A phenylalanine on the last strand of the bacterial thiamine biosynthesis protein ThiS, just ahead of a pair of glycines, was the landmark of the site for this series of nanobody designs. Every structure, gain, loss and tie described here was estimated by computation, and none was measured.

Target sequence: MNIKINGDPKEIKDGLTVTELLKIENVEMPDMVSVQLNDEFIDRANFSTTVLKENDKIDFLYFMGGGTFGL

Starting nanobody: QVQLVESGGGLVQAGGSLRLSCAASGLDWKKDLAAWFRRAPGKEREFVAAILLAVGNAYYADSVKGRFTISRDHAKNTVSLQMNSLRPEDTAVYYCAARRVTSRVLTDAPEGYSYWGQGTRVTVSA

Computed backbone of the complex, before any changes:
Amino acid sequence: MNIKINGDPKEIKDGLTVTELLKIENVEMPDMVSVQLNDEFIDRANFSTTVLKENDKIDFLYFMGGGTFGL
Amino acid sequence: QVQLVESGGGLVQAGGSLRLSCAASGLDWKKDLAAWFRRAPGKEREFVAAILLAVGNAYYADSVKGRFTISRDHAKNTVSLQMNSLRPEDTAVYYCAARRVTSRVLTDAPEGYSYWGQGTRVTVSA
Repeated sequence: MNIKINGDPKEIKDGLTVTELLKIENVEMPDMVSVQLNDEFIDRANFSTTVLKENDKIDFLYFMGGGTFGL
Repeated sequence: QVQLVESGGGLVQAGGSLRLSCAASGLDWKKDLAAWFRRAPGKEREFVAAILLAVGNAYYADSVKGRFTISRDHAKNTVSLQMNSLRPEDTAVYYCAARRVTSRVLTDAPEGYSYWGQGTRVTVSA
């Protein structure tokens, strides 16, 4: 199936959960990441039960204090 | 149309508590980040706390961790700041702010926030 990860098209296996996607994509700081699925934030408690669908958009976000983001 | 209106400011003794409220209309609870900032006399705006409205994930400045708690109530369209163990250096005008999260960065910089309230004054006396 095809999804977008951080705006980039990617082909993934069918039936992956958000938890599994975090592992397969080697997402940095997976215990700290916030996740938007189709522009809506999802609760970490639901990562293991949220199954990705064809054409889903997923974004990984981090809170960065002290001006550490350039943008 | 986004409107943010703070209330709950006042004069309080050091060691006391105060609860601020932000009446927030027009926010998208699935997509928006809300925050509190403060400005002490003669200083720049300082980040206090932020909350993801959809999921309740909260973030705090080091200077307030353990003393302040940000919360939200979707049914009442409010964002609140419970301030405990207040100190004279907490004296400031407190602002409610909000933004739509459109980048991968959740920021503590005031320039990253699009909507601002008028502020509510908190004075902590020794």

Residues are numbered sequentially along each chain, not by an antibody scheme, which makes that phenylalanine target F63. Each design made one substitution in the running best. Initially this was the starting nanobody, which could not be placed on the target with confidence.

## Design 1: position 107

Introducing T to M at position 107, in the binder's CDR3, weakened predicted binding. Neither version had a reliable placement, so no contact could explain the cost of the longer side chain. T107 stayed.

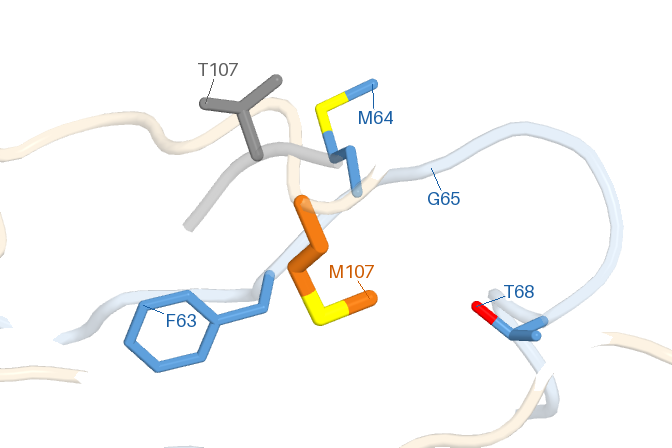
T to M at position 107, with the old side chain in gray, the new one in orange and target F63, M64, G65 and T68 in blue. Dashes in these pictures mark polar contacts in a single prediction; the text goes by what most predictions agree on, which may be fewer bonds.

## Design 2: position 52

L to Y at position 52, in CDR2, impaired modelled binding. A large aromatic ring may have been harder to accommodate than leucine, but the complex was too uncertain before and after to show this. L52 was kept.

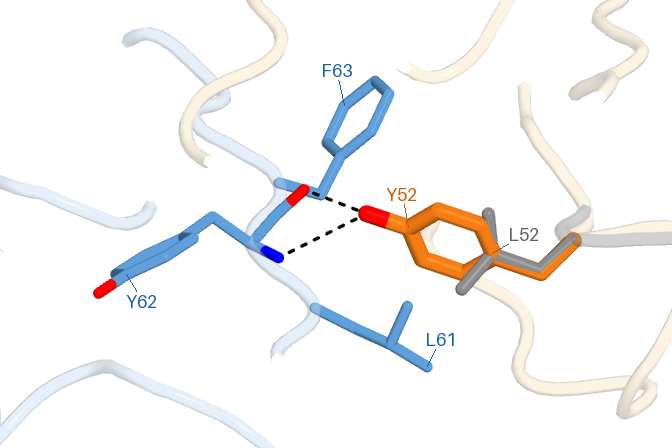
L to Y at position 52 near target L61, Y62 and F63, with the old binder laid onto the new pose.

## Design 3: position 54

The variant with A to L at position 54, also in CDR2, was predicted to associate less readily than the running best. With neither design settling on the target, the penalty for the added bulk went unexplained. Alanine remained.

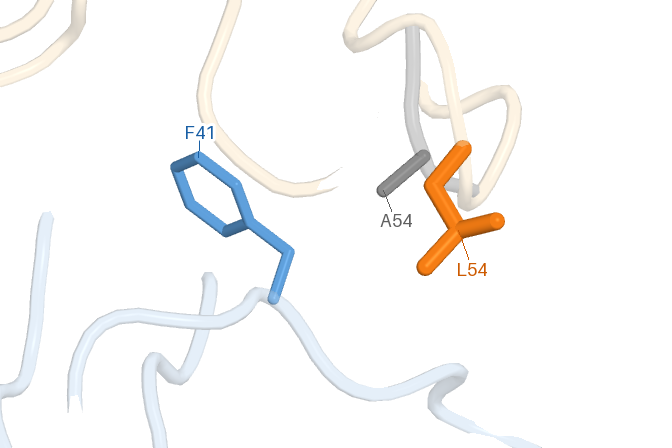
A to L at position 54 beside target F41.

## Design 4: position 108

D to N at position 108 against the running best was a tie in computed binding. The substitution removed a negative charge from CDR3 while keeping nearly the same shape, and the binder's placement stayed unresolved. It was not carried forward.

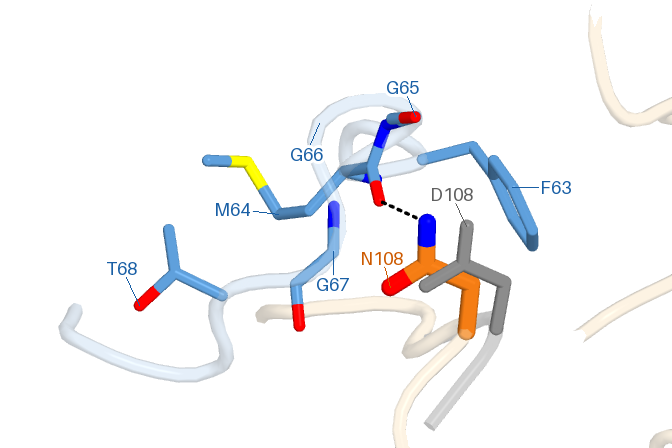
D to N at position 108, with the target stretch from F63 to T68.

## Design 5: position 52

With L to Q at position 52, the binder's predicted engagement with the target faded. Glutamine put a polar amide where CDR2 had carried a hydrophobic group, though neither model gave trustworthy contacts to interpret. Leucine again stayed.

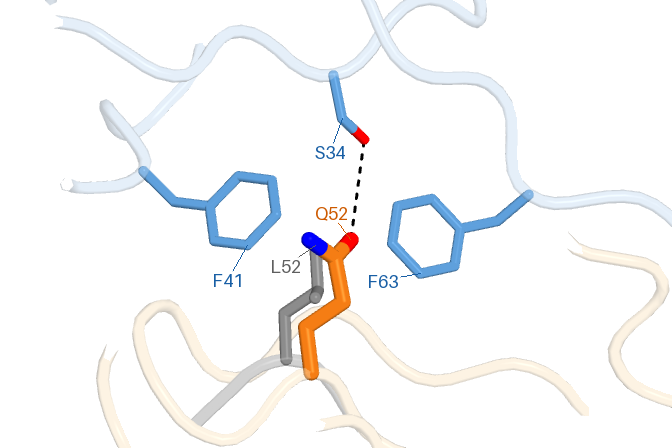
L to Q at position 52, with target S34, F41 and F63.

## Design 6: position 108

Relative to the running best, D to T at position 108 greatly strengthened the predicted association. The binder now took a defined position, in which T108 lightly brushed target M64, G65 and G66, where the last strand gave way to a loop.

Such faint contacts did not explain so large a gain. Since asparagine had removed the same charge without benefit, threonine's compact, branched shape probably mattered, perhaps by letting CDR3 lie close to the target backbone. This design became the running best.

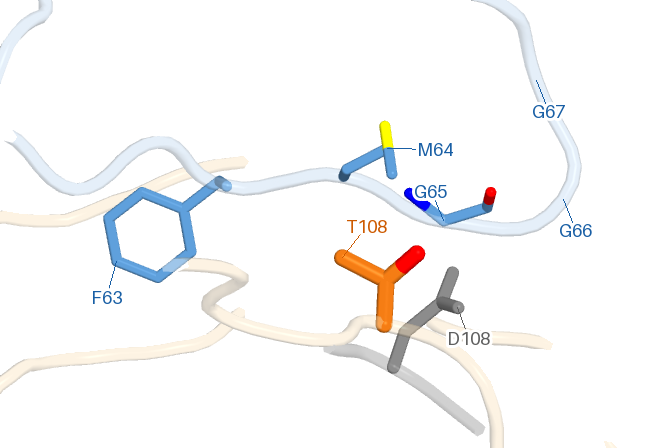
D to T at position 108, with target F63, M64 and G65 to G67.

## Design 7: position 52

When L to V at position 52 was introduced, computed binding weakened. L52 had rested against target F41, while valine touched both F41 and F63. Elsewhere, binder K30 gained a salt bridge with target E40, and binder V55 met target I42. These added contacts did not account for the loss, a reminder that more contacts need not mean a better fit. L52 was retained.

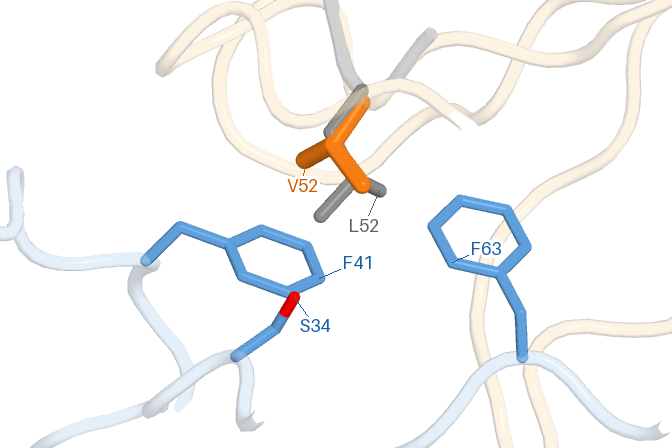
L to V at position 52, with target S34, F41 and F63.

## Design 8: position 57

N to D at position 57, in CDR2, improved predicted binding. Asparagine had made a hydrogen bond to target S34. Aspartate kept that bond and added a salt bridge with R44, on a target helix. Because the two side chains are nearly the same size, the new negative charge was the likely source of the gain. D57 joined T108 in the running best.

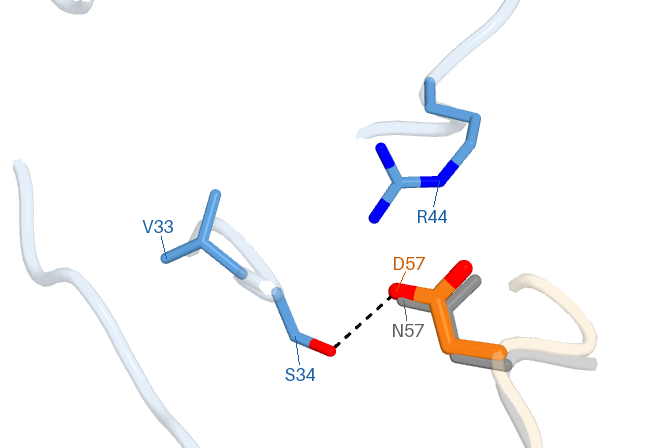
N to D at position 57, with target V33, S34 and R44.

## Design 9: position 106

The variant carrying L to N at position 106, in CDR3, was expected to associate far less readily. Leucine had lain against target L61, Y62 and F63, while its backbone formed hydrogen bonds with the backbone of target Y62 and M64. With asparagine, the binder no longer had a dependable placement. A polar amide was presumably a poor match for this hydrophobic stretch of strand, and L106 stayed.

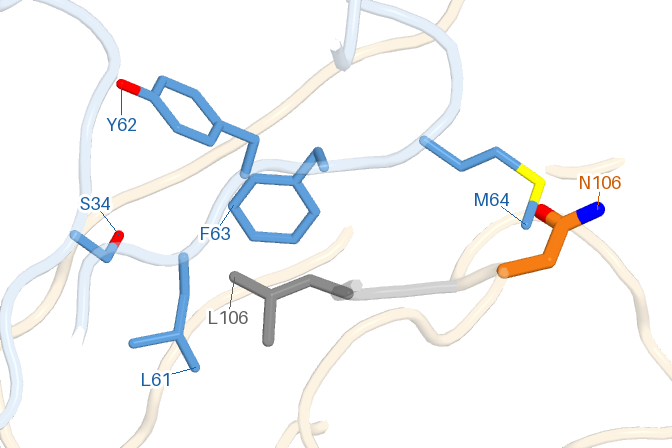
L to N at position 106 near target S34 and L61 to M64, with the variant laid onto the earlier design's pose.

## Design 10: position 107

T to L at position 107 against the running best gave a large predicted advantage to the running best. Threonine had only grazed target M64, yet leucine left the whole complex uncertain. Together with the methionine result, this suggested that larger hydrophobic side chains disturbed the shape or approach of CDR3. T107 was kept.

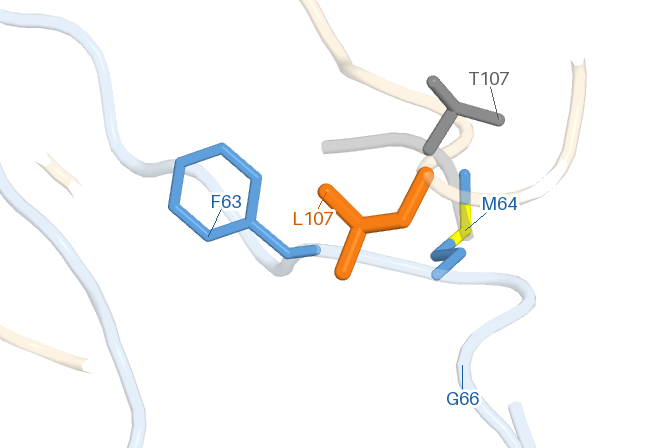
T to L at position 107, with target F63, M64 and G66.

## Design 11: position 108

With T to Y at position 108, modelled engagement fell sharply. Threonine had made glancing contact with target M64 and G65, whereas tyrosine lay against F63, G65 and G67. Binder F47 also reached target F63, binder Y59 traded contact with target M32 for a hydrogen bond to S34, and binder R104 lost its contact with target L61. The large ring appeared to fit only by shifting the rest of the interface. T108 remained.

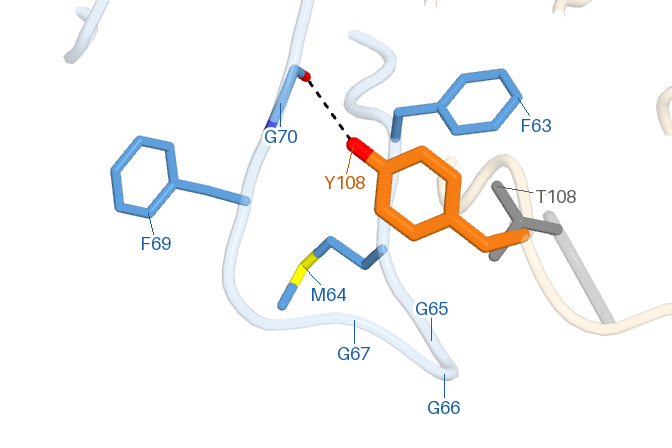
T to Y at position 108, with target F63 to G67, F69 and G70.

## Design 12: position 106

Compared with the running best, L to I at position 106 greatly weakened the computed association. Isoleucine preserved the packing against target L61, Y62 and F63 and the backbone bonds to Y62 and M64, and binder Y59 gained a hydrogen bond to target S34. The contacts therefore offered no explanation. Moving the branch point next to the backbone may have strained the fit. Leucine was retained.

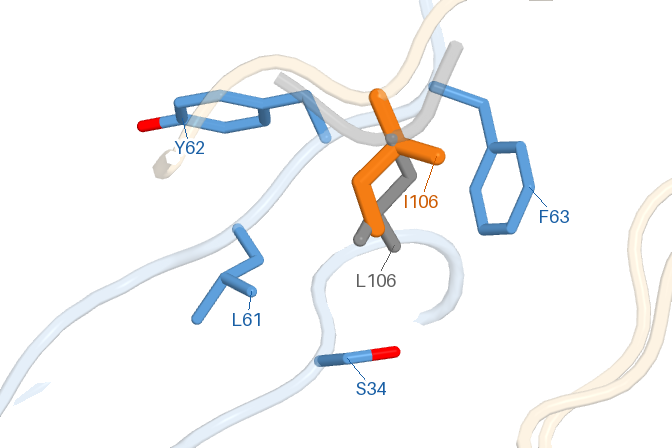
L to I at position 106, with target S34, L61, Y62 and F63.

## Design 13: position 104

Introducing R to N at position 104, in CDR3, reduced predicted binding. Arginine had stretched along target N6, D59 and L61 and formed a salt bridge with D59. Asparagine kept the backbone bond to target Y62 and made a hydrogen bond to N6, but lost both the packing and the salt bridge. A short, neutral side chain apparently could not replace them, so R104 stayed.

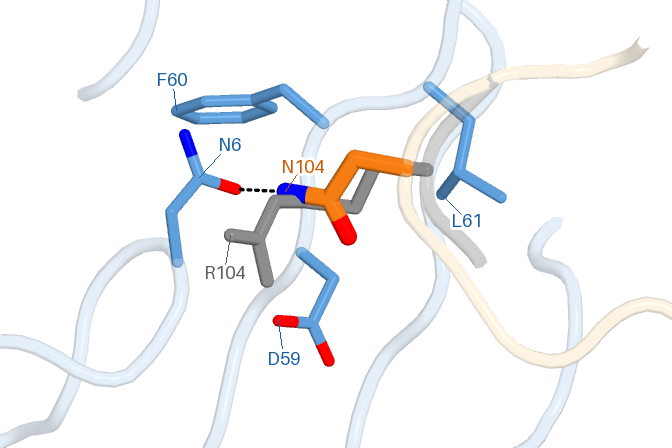
R to N at position 104, with target N6, D59, F60 and L61.

## Design 14: position 105

V to R at position 105, in CDR3, left modelled binding about where it was. Both residues leaned on target M64. The hydrocarbon part of arginine could plausibly stand in for valine there, with its charge finding no partner. The running best kept V105.

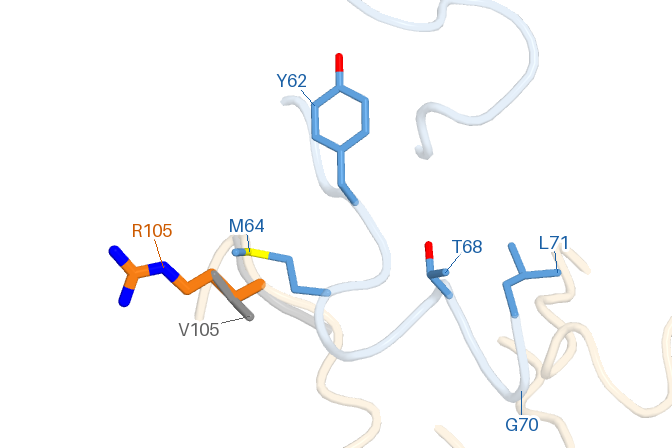
V to R at position 105, with target Y62, M64, T68, G70 and L71.

## Design 15: position 106

The variant with L to V at position 106 was predicted to associate much less readily. Leucine's packing along target L61 to F63 and its backbone bonds gave way to a complex with no reliable arrangement. Valine is hydrophobic but shorter, and it branches early like isoleucine, so the position seemed to need leucine's particular shape. L106 remained.

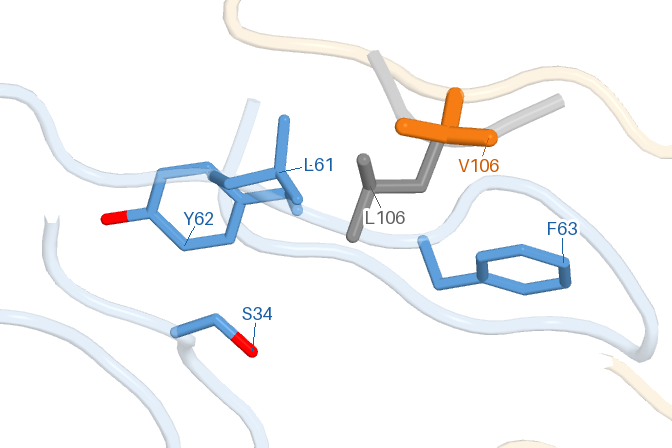
L to V at position 106, with target S34, L61, Y62 and F63.

## Design 16: position 59

Y to N at binder position 59 against the running best gave the variant the advantage in predicted binding. This CDR2 tyrosine had contacted target M32 and F63, and asparagine kept only F63. Losing a contact did not itself explain the gain, though a smaller residue may have eased crowding around target F63. N59 was carried forward with D57 and T108.

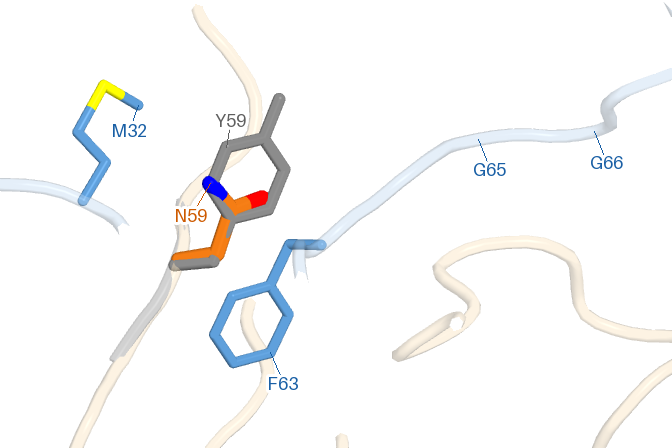
Y to N at binder position 59, with target M32, F63, G65 and G66.

## Design 17: position 104

With R to K at position 104, computed engagement declined. Lysine preserved the salt bridge with target D59 and the packing against N6 and D59, but lost the contact with L61 and the backbone bond to Y62. Positive charge alone thus seemed insufficient. Both lysine and asparagine had lost touch with target L61, which pointed to arginine's reach and broad, flat tip. R104 was kept.

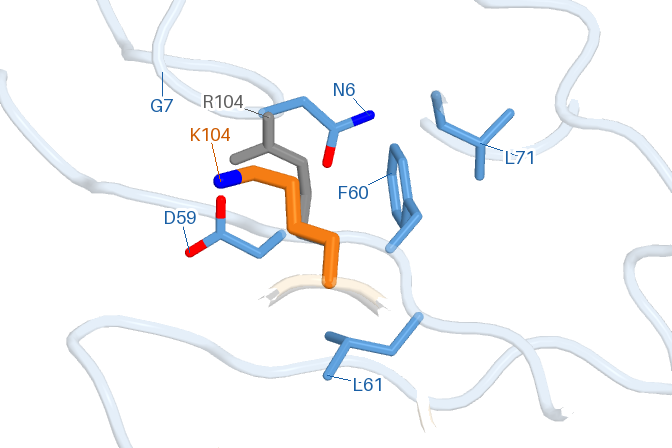
R to K at position 104, with target N6, G7, D59 to L61 and L71.

## Design 18: position 52

Relative to the running best, L to R at position 52 severely weakened the predicted association. Leucine had sat against target F41, and with arginine the binder could no longer be placed reliably. A long, charged side chain probably suited this hydrophobic spot poorly. Since tyrosine, glutamine and valine had also lost, size and polarity both appeared to matter. L52 stayed.

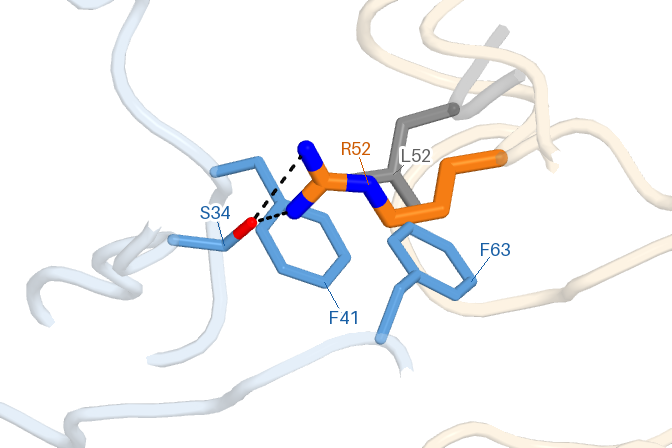
L to R at position 52, with target S34, F41 and F63.

## Design 19: position 103

When S to F at position 103 was introduced into CDR3, modelled binding weakened greatly. Serine had just skimmed target L61. Phenylalanine found no consistent partner, and neighbouring binder R104 lost its backbone bond to target Y62. The bulky ring may have pulled the loop out of line with the target strand. S103 was retained.

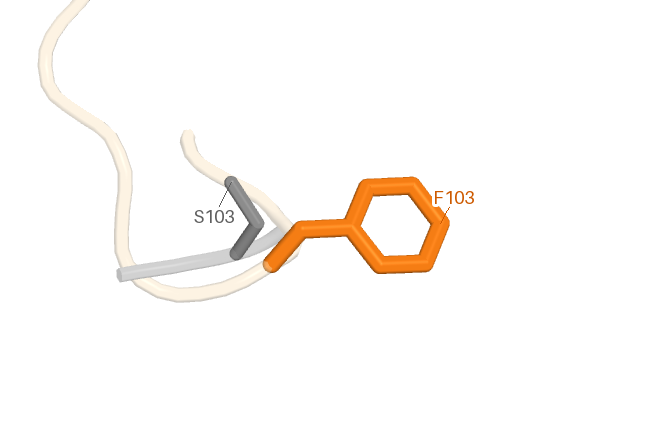
S to F at position 103, with no target residue close enough to be drawn.

## The best design and what the target favored

The best overall was design 16, which combined D to T at position 108, N to D at position 57 and Y to N at position 59. Its predicted binding was far better than that of the start, and its interface was modelled with confidence.

Final nanobody: QVQLVESGGGLVQAGGSLRLSCAASGLDWKKDLAAWFRRAPGKEREFVAAILLAVGDANYADSVKGRFTISRDHAKNTVSLQMNSLRPEDTAVYYCAARRVTSRVLTTAPEGYSYWGQGTRVTVSA

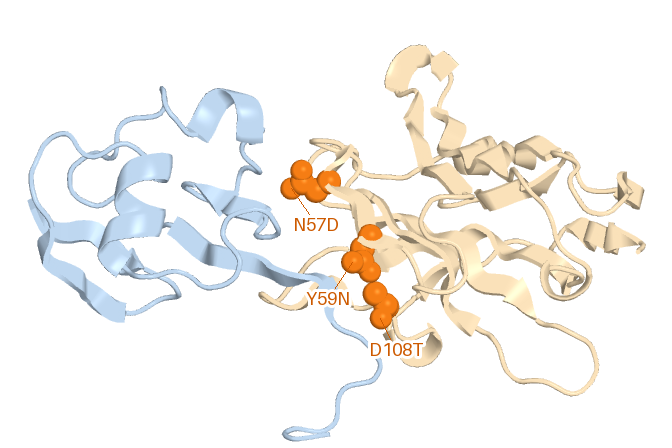
The whole final complex, with the target in pale blue, the binder in pale orange and the side chains that differ from the start as orange spheres.

The predictions favored a binder whose CDR3 paired backbone to backbone with the target strand from L61 to M64. Arginine was preferred at binder position 104, where it bridged to target D59 and reached L61, and leucine at 106, where even isoleucine was costly. Position 108 did best with threonine, which in the final model nestled against target F63 and M64 and formed hydrogen bonds to the backbone of M64 and G65. Position 105 accepted either valine or arginine.

They also favored hydrophobic cover for the target's phenylalanines. Binder L52, A54, V55 and V101 gathered around target F41, while binder L33 and A50 met target F63. Of these, only positions 52 and 54 were varied, and they did best with leucine and alanine respectively. Nearby, binder position 59 preferred asparagine to tyrosine, and position 57 preferred aspartate, bonded to target S34. Its salt bridge with target R44 was absent from the final model, making that the less certain contact.

The predictions argued against added bulk at binder positions 54, 103, 107 and 108, against aspartate or asparagine at 108, and against replacing L52, R104 or L106, even with close chemical relatives.